User: The target is methylated-DNA--[protein]-cysteine S-methyltransferase from Vitreoscilla.

Target sequence: MTPTLTHYIHPVLGCLQLRFNDDVLIKVDLPYPHLYQEANASLPLIWQTQFDAYFTGRLQSFEGDILIQGSEHDRKVWQAMLNTPYGQTRTYGDVAKEIGSAAQAVGQACKRNPVPLIIPCHRIVGQHHIGGYSGGTGDDTLSIKHWLLEHERTHAS

Starting minibinder sequence: SRLERLEDEIFELILERAREAEDEESIERYANELADIFIERQGEPLVTSERDRFYLGIMLTNQIFLARQVPPEEAERIFRETMSKFLEMISQ

Predicted structure:
Amino acid sequence: MTPTLTHYIHPVLGCLQLRFNDDVLIKVDLPYPHLYQEANASLPLIWQTQFDAYFTGRLQSFEGDILIQGSEHDRKVWQAMLNTPYGQTRTYGDVAKEIGSAAQAVGQACKRNPVPLIIPCHRIVGQHHIGGYSGGTGDDTLSIKHWLLEHERTHAS
Amino acid sequence: SRLERLEDEIFELILERAREAEDEESIERYANELADIFIERQGEPLVTSERDRFYLGIMLTNQIFLARQVPPEEAERIFRETMSKFLEMISQ
């Protein structure tokens, strides 16, 4: 069965792509640098409402039918992300200590997160987490990560 | 309106820059140039803070990147919706 592909348009981040299998969310692609794919359906209202609320500071965590597949290690890292409070951050090293892993392995599990934003990988940062990025060619998701962290910090109080 | 004409102008430049861009660095550079053009020509002070200017740059980067991947009609539809939401967001 072909997955349902839907869009959410954000005024700064652009076109977020959400994929569903049998009405269960399975993937979120942030727009830059992921390749655009044309939507074949409208975003379900329950998700539209949550994204609107999140991006206006009225929602701090997402709920819904989500299928997350990954190794035991991946799941431990992703759970640590979920346990990181809105508007706060943890380091890769701190998460690694908590779950008995290494910071590099935690970083790889963060990259494998199938539903960024919903599982808040943006809340896990390096030891020098305030090293925001200019428009350079390094990590191409740093502008989005910076925006999300500032958004949450502003609305956490 | 003046704003509608500016948005038309910016979108035409997005298409031109999308065709000219060679890499991600050039896309970001072009986006910042377009943000400066928008601010210079907006007439009404819509984008006034350094924060809002920075967000405009991010938005335009994503729009140029999108315009490289889709037909102009689709790129325009998304641009118009995105710009409308952006202006609403910064007016709050």
């Amino acid at each position: 069965m072909t997955p349902t592909l839907t869009h959410y348009i954000h005024p700064v981040l652009g076109c977020l792509q959400l994929r569903f299998n049998d009405d269960v969310l399975i993937k979120v692609d942030l727009p830059y640098p992921h390749l655009y794919q044309e939507a074949n359906a409208s975003l379900p209202l329950i998700w539209q409402t949550q994204f609107d609320a999140y991006f206006t500071g009225r929602l701090q965590s997402f709920e819904g039918d989500i299928l997350i597949q990954g190794s035991e290690h991946d799941r431990k890292v992703w759970q640590a992300m979920l346990n990181t409070p809105y508007g706060q951050t943890r380091t890769y090293g701190d998460v690694a200590k908590e779950i008995g892993s290494a910071a590099q392995a935690v970083g790889q599990a963060c990259k494998r997160n199938p539903v960024p934003l919903i599982i808040p990988c943006h809340r896990i940062v390096g030891q020098h987490h305030i090293g925001g990025y200019s428009g350079g060619t390094g990590d191409d998701t740093l502008s989005i990560k910076h925006w999300l962290l500032e958004h949450e910090r502003t609305h956490a109080s | 309106s003046r704003l509608e004409r500016l948005e038309d102008e910016i979108f035409e430049l997005i298409l031109e820059r999308a065709r000219e861009a060679e890499d991600e660095e050039s896309i970001e550079r072009y986006a910042n140039e377009l943000a400066d053009i928008f601010i210079e020509r907006q007439g009404e002070p819509l984008v006034t803070s350094e924060r809002d200017r920075f967000y405009l740059g991010i938005m335009l980067t994503n729009q140029i990147f999108l315009a490289r991947q889709v037909p102009p009609e689709e790129a325009e539809r998304i641009f118009r919706e995105t710009m409308s939401k952006f202006l609403e967001m910064i007016s709050q």

All structures and binding outcomes here are computed predictions rather than measurements.

Does Q69D strengthen, weaken or preserve binding to the target?

Reply: It preserves predicted binding, so the starting sequence remains the working design. Gln69, on binder helix 3, rests against target Leu35 and hydrogen-bonds to the backbone of Tyr36. The shorter aspartate only grazes target His34, which suggests that those contacts are dispensable.

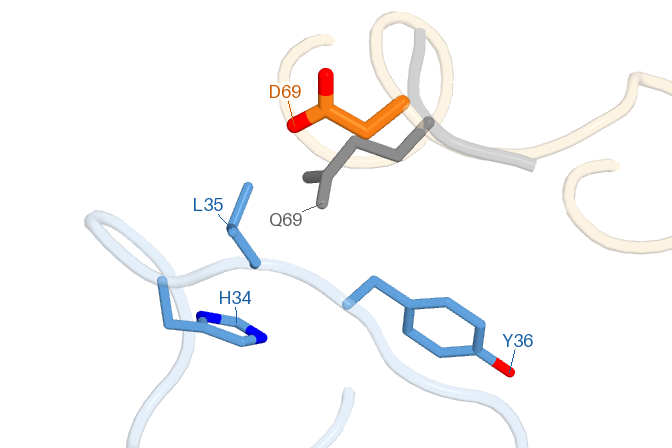
Q69D is shown near target His34, Leu35 and Tyr36, with the old side chain gray, the new one orange and target residues blue. These views use one predicted model apiece and draw its polar contacts as dashes; some don't hold up in repeat predictions, and the text doesn't count them.

User: What does M59L do to the binder's affinity?

Reply: Predicted affinity holds steady, and Met59 stays. On helix 3, methionine brushes target Pro11 and Val12. Leucine settles against Pro11, but binder Met89 loses its contact with that proline, so the changes may cancel.

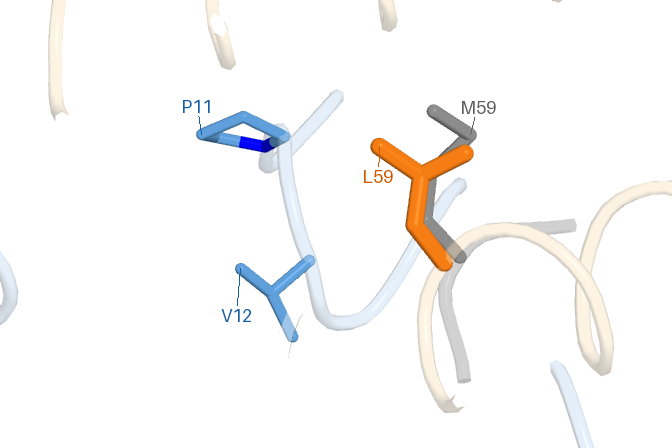
M59L is shown with target Pro11 and Val12.

User: Does F86L favour binding or disfavour it?

Reply: Neither, by this prediction, so Phe86 stays. Its ring, on helix 4, lies against target Pro11 and Val12, which the smaller leucine hardly reaches. Binder Thr82 also loses Pro11, while binder Ile58 gains target Trp147, perhaps in compensation.

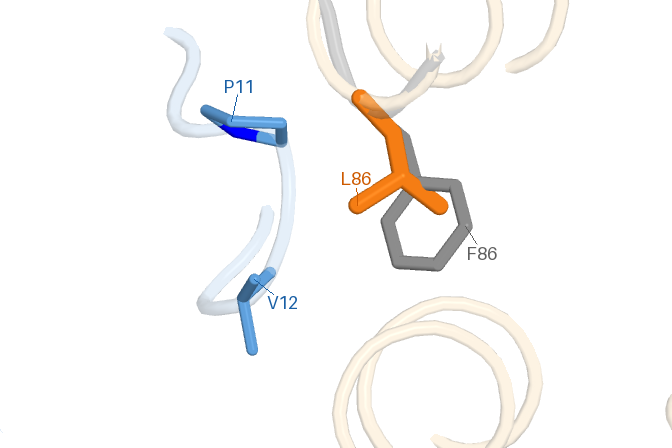
F86L is shown with target Pro11 and Val12.

User: Does the I78A design lose or gain affinity?

Reply: Neither gain nor loss is predicted, and Ile78 stays. Alanine at this helix 4 position gives up the contact with target Tyr36. Binder Glu81 and Lys85 lose interactions with target Ile9, and binder Met89 with Pro11, while binder Phe65 gains target His34. The contacts do not explain why these losses cost so little.

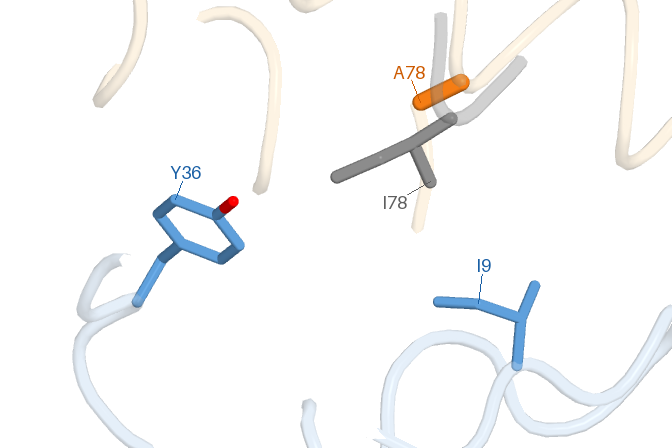
I78A is shown with target Ile9 and Tyr36.

User: Is E81Q a favourable change for binding?

Reply: It is predicted to be neutral and is not kept. Glu81, on helix 4, leans on target Ile9, whereas glutamine only skims it. Removing the charge alone seems to offer nothing.

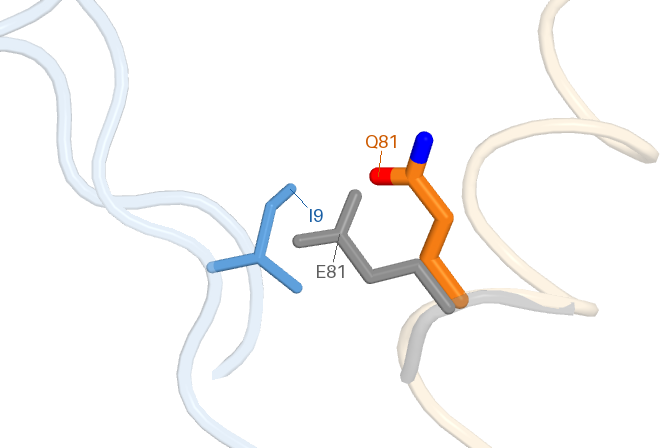
E81Q is shown beside target Ile9.

User: What is your best estimate of how E81I affects binding?

Reply: It strengthens predicted binding and enters the working design. Like glutamate, isoleucine sits against target Ile9, but its side chain is entirely nonpolar. Since glutamine brings no gain, the benefit probably comes from matching a hydrophobic neighbour on this target strand.

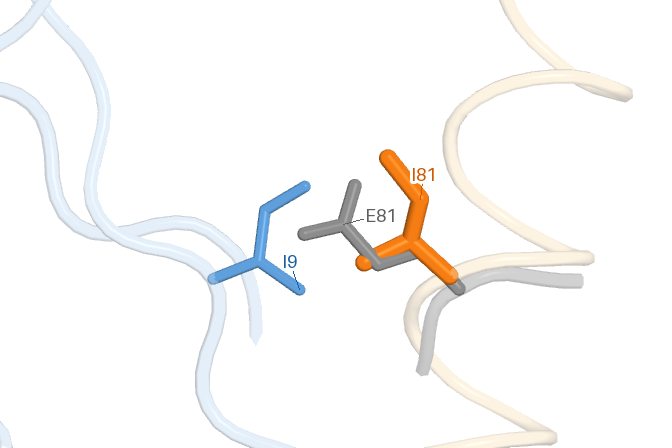
E81I is shown beside target Ile9.

User: What does I78Y do to affinity?

Reply: It lowers predicted affinity sharply, so Ile78 stays. Isoleucine lies against target Tyr36, but with tyrosine the binder cannot be placed reliably. Alanine's earlier tolerance suggests that excess bulk is the problem.

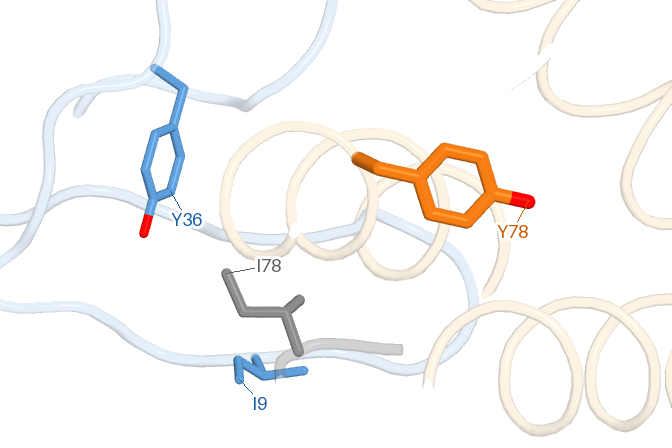
I78Y is laid onto the earlier design's pose, with target Ile9 and Tyr36.

User: Does Y55N favour binding or disfavour it?

Reply: It favours binding in the prediction and joins E81I in the working design. Tyr55, on helix 3, rests on target Val12 and Trp147. Asparagine keeps the Val12 contact and hydrogen-bonds to Trp147. Its small amide can accept a bond from the indole NH, which may suit this spot better than ring packing.

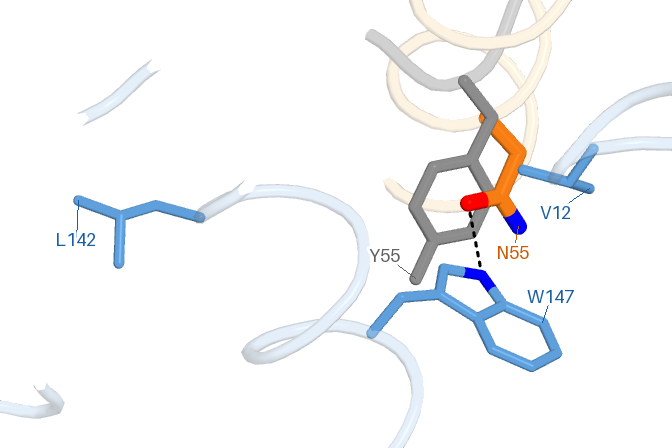
Y55N is shown with target Val12, Leu142 and Trp147.

User: Does K85H lose or gain affinity relative to the working design?

Reply: It loses a great deal of predicted affinity, and Lys85 stays. This helix 4 lysine lies against target Pro11, and a short, rigid histidine may be unable to replace its flexible chain. The design has no dependable bound arrangement, so that explanation is tentative.

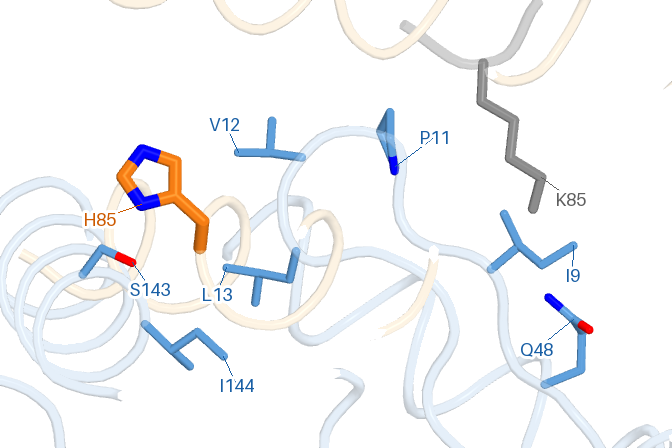
K85H is laid onto the earlier design's pose, with target residues including Ile9, Pro11 and Val12.

User: Is N55F a favourable substitution?

Reply: No, it is predicted to be strongly unfavourable, so Asn55 stays. Phenylalanine touches target Val12 and Trp147, but the hydrogen bond disappears and the binder shifts. Both aromatic residues fare worse than asparagine here, which points to the value of a small polar partner for Trp147.

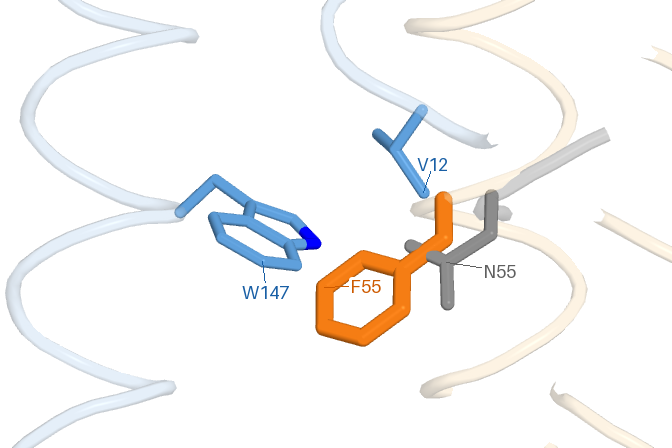
N55F is shown with target Val12 and Trp147.

User: Does E74N strengthen, weaken or preserve binding?

Reply: It greatly weakens modelled binding, and Glu74 stays. This helix 4 glutamate hydrogen-bonds to target Tyr36 in the starting design, yet has no consistent target contact in the working design. Asparagine yields no trustworthy placement of the binder, and the contacts leave the loss unexplained.

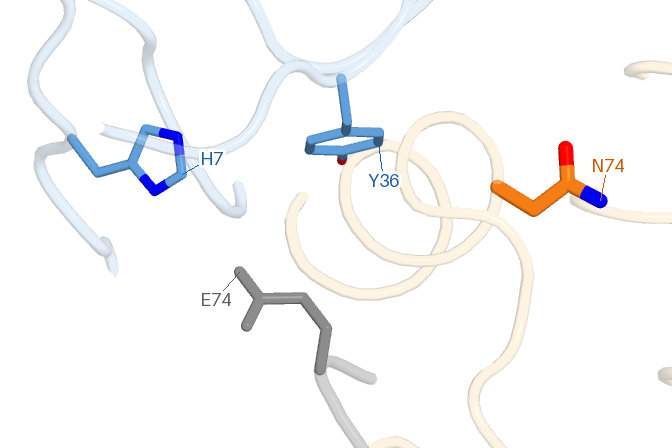
E74N is laid onto the earlier design's pose, with target His7 and Tyr36.

User: What does F65R do to affinity?

Reply: It raises predicted affinity and is carried forward. Both side chains reach from helix 3 to lie against target Tyr32, so that contact alone does not explain the gain. Arginine's positive charge may suit the aromatic ring or the nearby target Asp140.

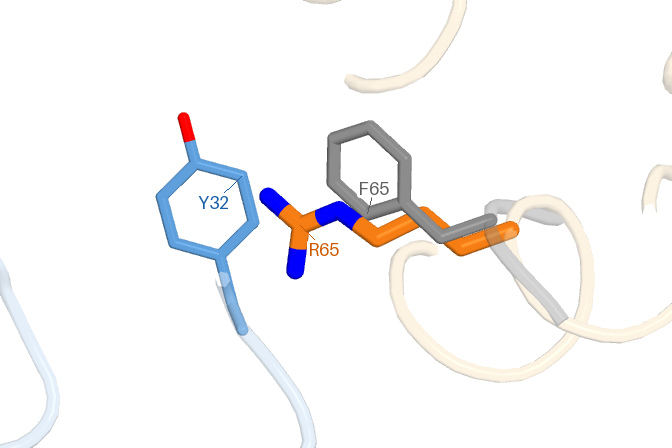
F65R is shown beside target Tyr32.

User: Does R65I favour binding or disfavour it?

Reply: It strongly disfavours binding in the prediction, so Arg65 stays. Arginine rests on target Tyr32, whereas isoleucine leaves the binder's position uncertain. Arginine and phenylalanine both offer reach and a flat group, which this site may need and the short, branched isoleucine lacks.

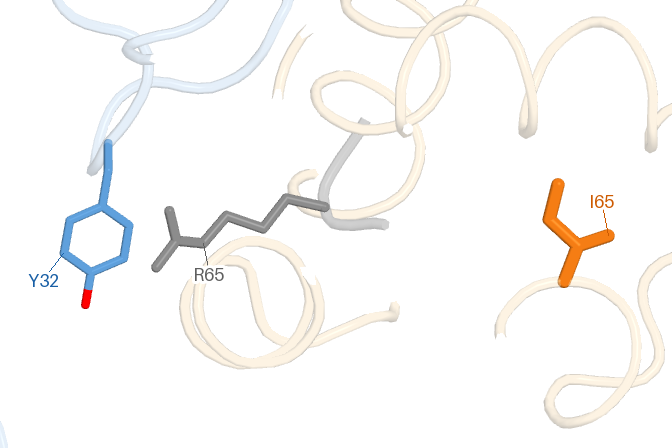
R65I is laid onto the earlier design's pose, beside target Tyr32.

User: Does the N62M design lose or gain affinity?

Reply: It gains predicted affinity and becomes the working design. Asn62, on helix 3, hydrogen-bonds to the backbone of target Val12 and Leu13. Methionine instead nestles against target Leu13 and Ile144, while binder Met59 loses its contact with target Pro11. Covering those hydrophobic side chains apparently outweighs the lost interactions.

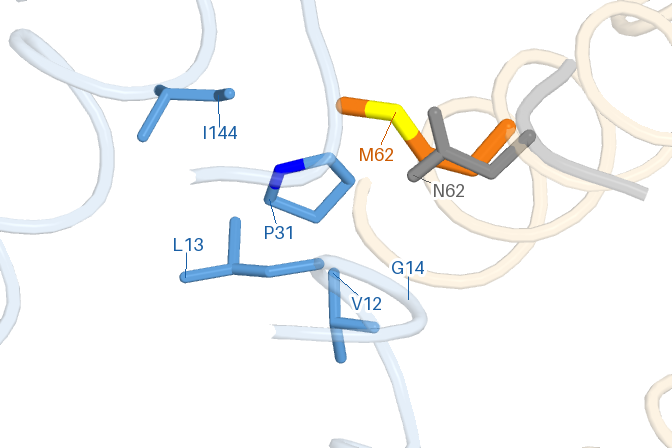
N62M is shown with target Val12, Leu13, Gly14, Pro31 and Ile144.

User: Is E24D a favourable change?

Reply: It is neutral by this prediction, and Glu24 stays. On helix 2, glutamate contacts target Tyr32 and Asp140, and aspartate trades that packing for a hydrogen bond to Tyr32. Both leave a negative charge near Asp140, so any repulsion probably persists.

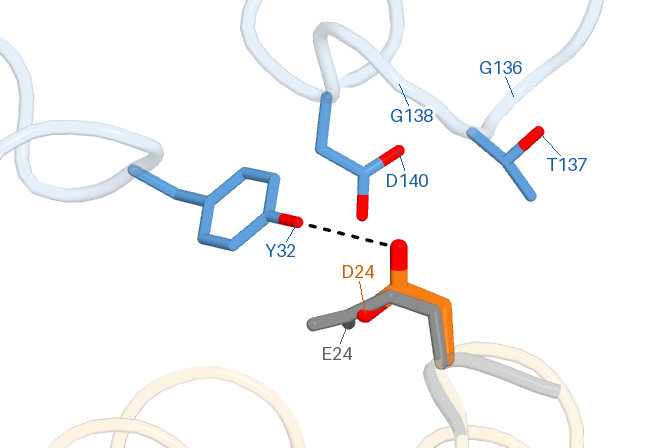
E24D is shown with target residues including Tyr32 and Asp140.

User: Does F86E strengthen, weaken or preserve binding?

Reply: It weakens predicted binding severely, so Phe86 stays. The ring rests on target Pro11, while glutamate scarcely reaches Pro11 or Val12. Binder Met62 also loses target Leu13, although binder Ile58 gains Trp147. Leucine is tolerated earlier with similarly faint contact, so the likely problem is a charge beside a nonpolar patch.

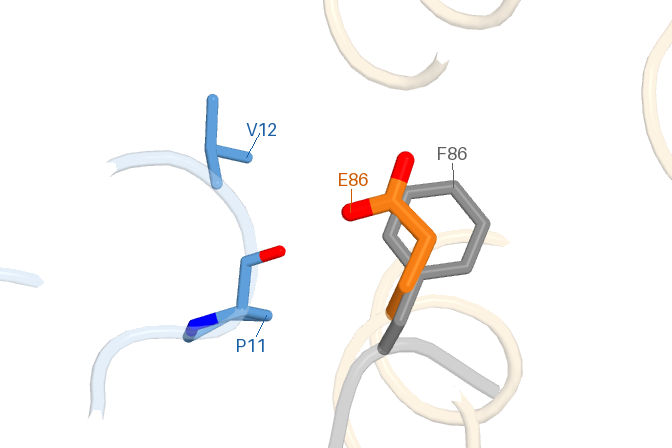
F86E is shown with target Pro11 and Val12.

User: Which design is best overall?

Reply: The design carrying Y55N+N62M+F65R+E81I is predicted to bind far better than the start, and its interface is modelled with confidence.

Final sequence: SRLERLEDEIFELILERAREAEDEESIERYANELADIFIERQGEPLVTSERDRFNLGIMLTMQIRLARQVPPEEAERIFRITMSKFLEMISQ

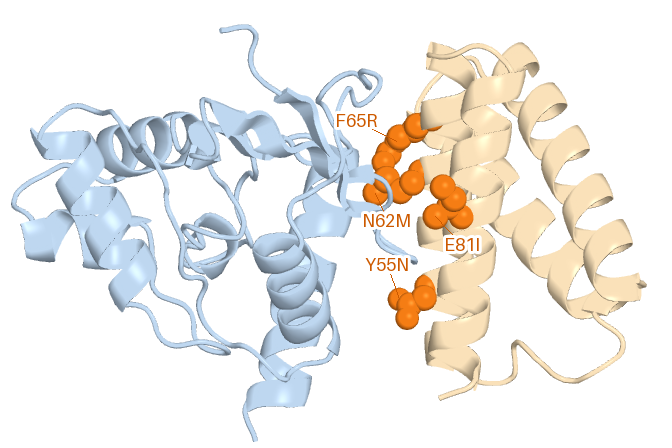
The final complex is shown with the target pale blue, the binder pale orange and the side chains of Y55N+N62M+F65R+E81I as orange spheres.

User: What does this target want from a binder?

Reply: The predictions favour nonpolar cover for the target stretch from Ile9 to Leu13, supplied by binder helices 3 and 4. Binder Ile81 and Lys85 meet target Ile9, while binder Thr82, Lys85, Phe86 and Met89 gather around Pro11. Binder Ile58 and Met89 cover Val12, and the long, hydrophobic Met62 spans target Leu13 and Ile144. Beside this patch, binder position 55 does best with a small hydrogen-bonding partner for target Trp147.

At binder position 65, the predictions favour arginine, which in the final complex lies on target Tyr32 and forms a salt bridge with Asp140. Target Tyr36 is surrounded by binder Leu66, Gln69, Val70, Glu74 and Ile78, although positions 69 and 78 each tolerate a smaller residue in the starting design.

In the binder, the predictions argue against an aromatic ring at 55, isoleucine at 65, tyrosine's bulk at 78 and a negative charge at 86. They also favour keeping Glu74 and Lys85, though each is compared with only one alternative.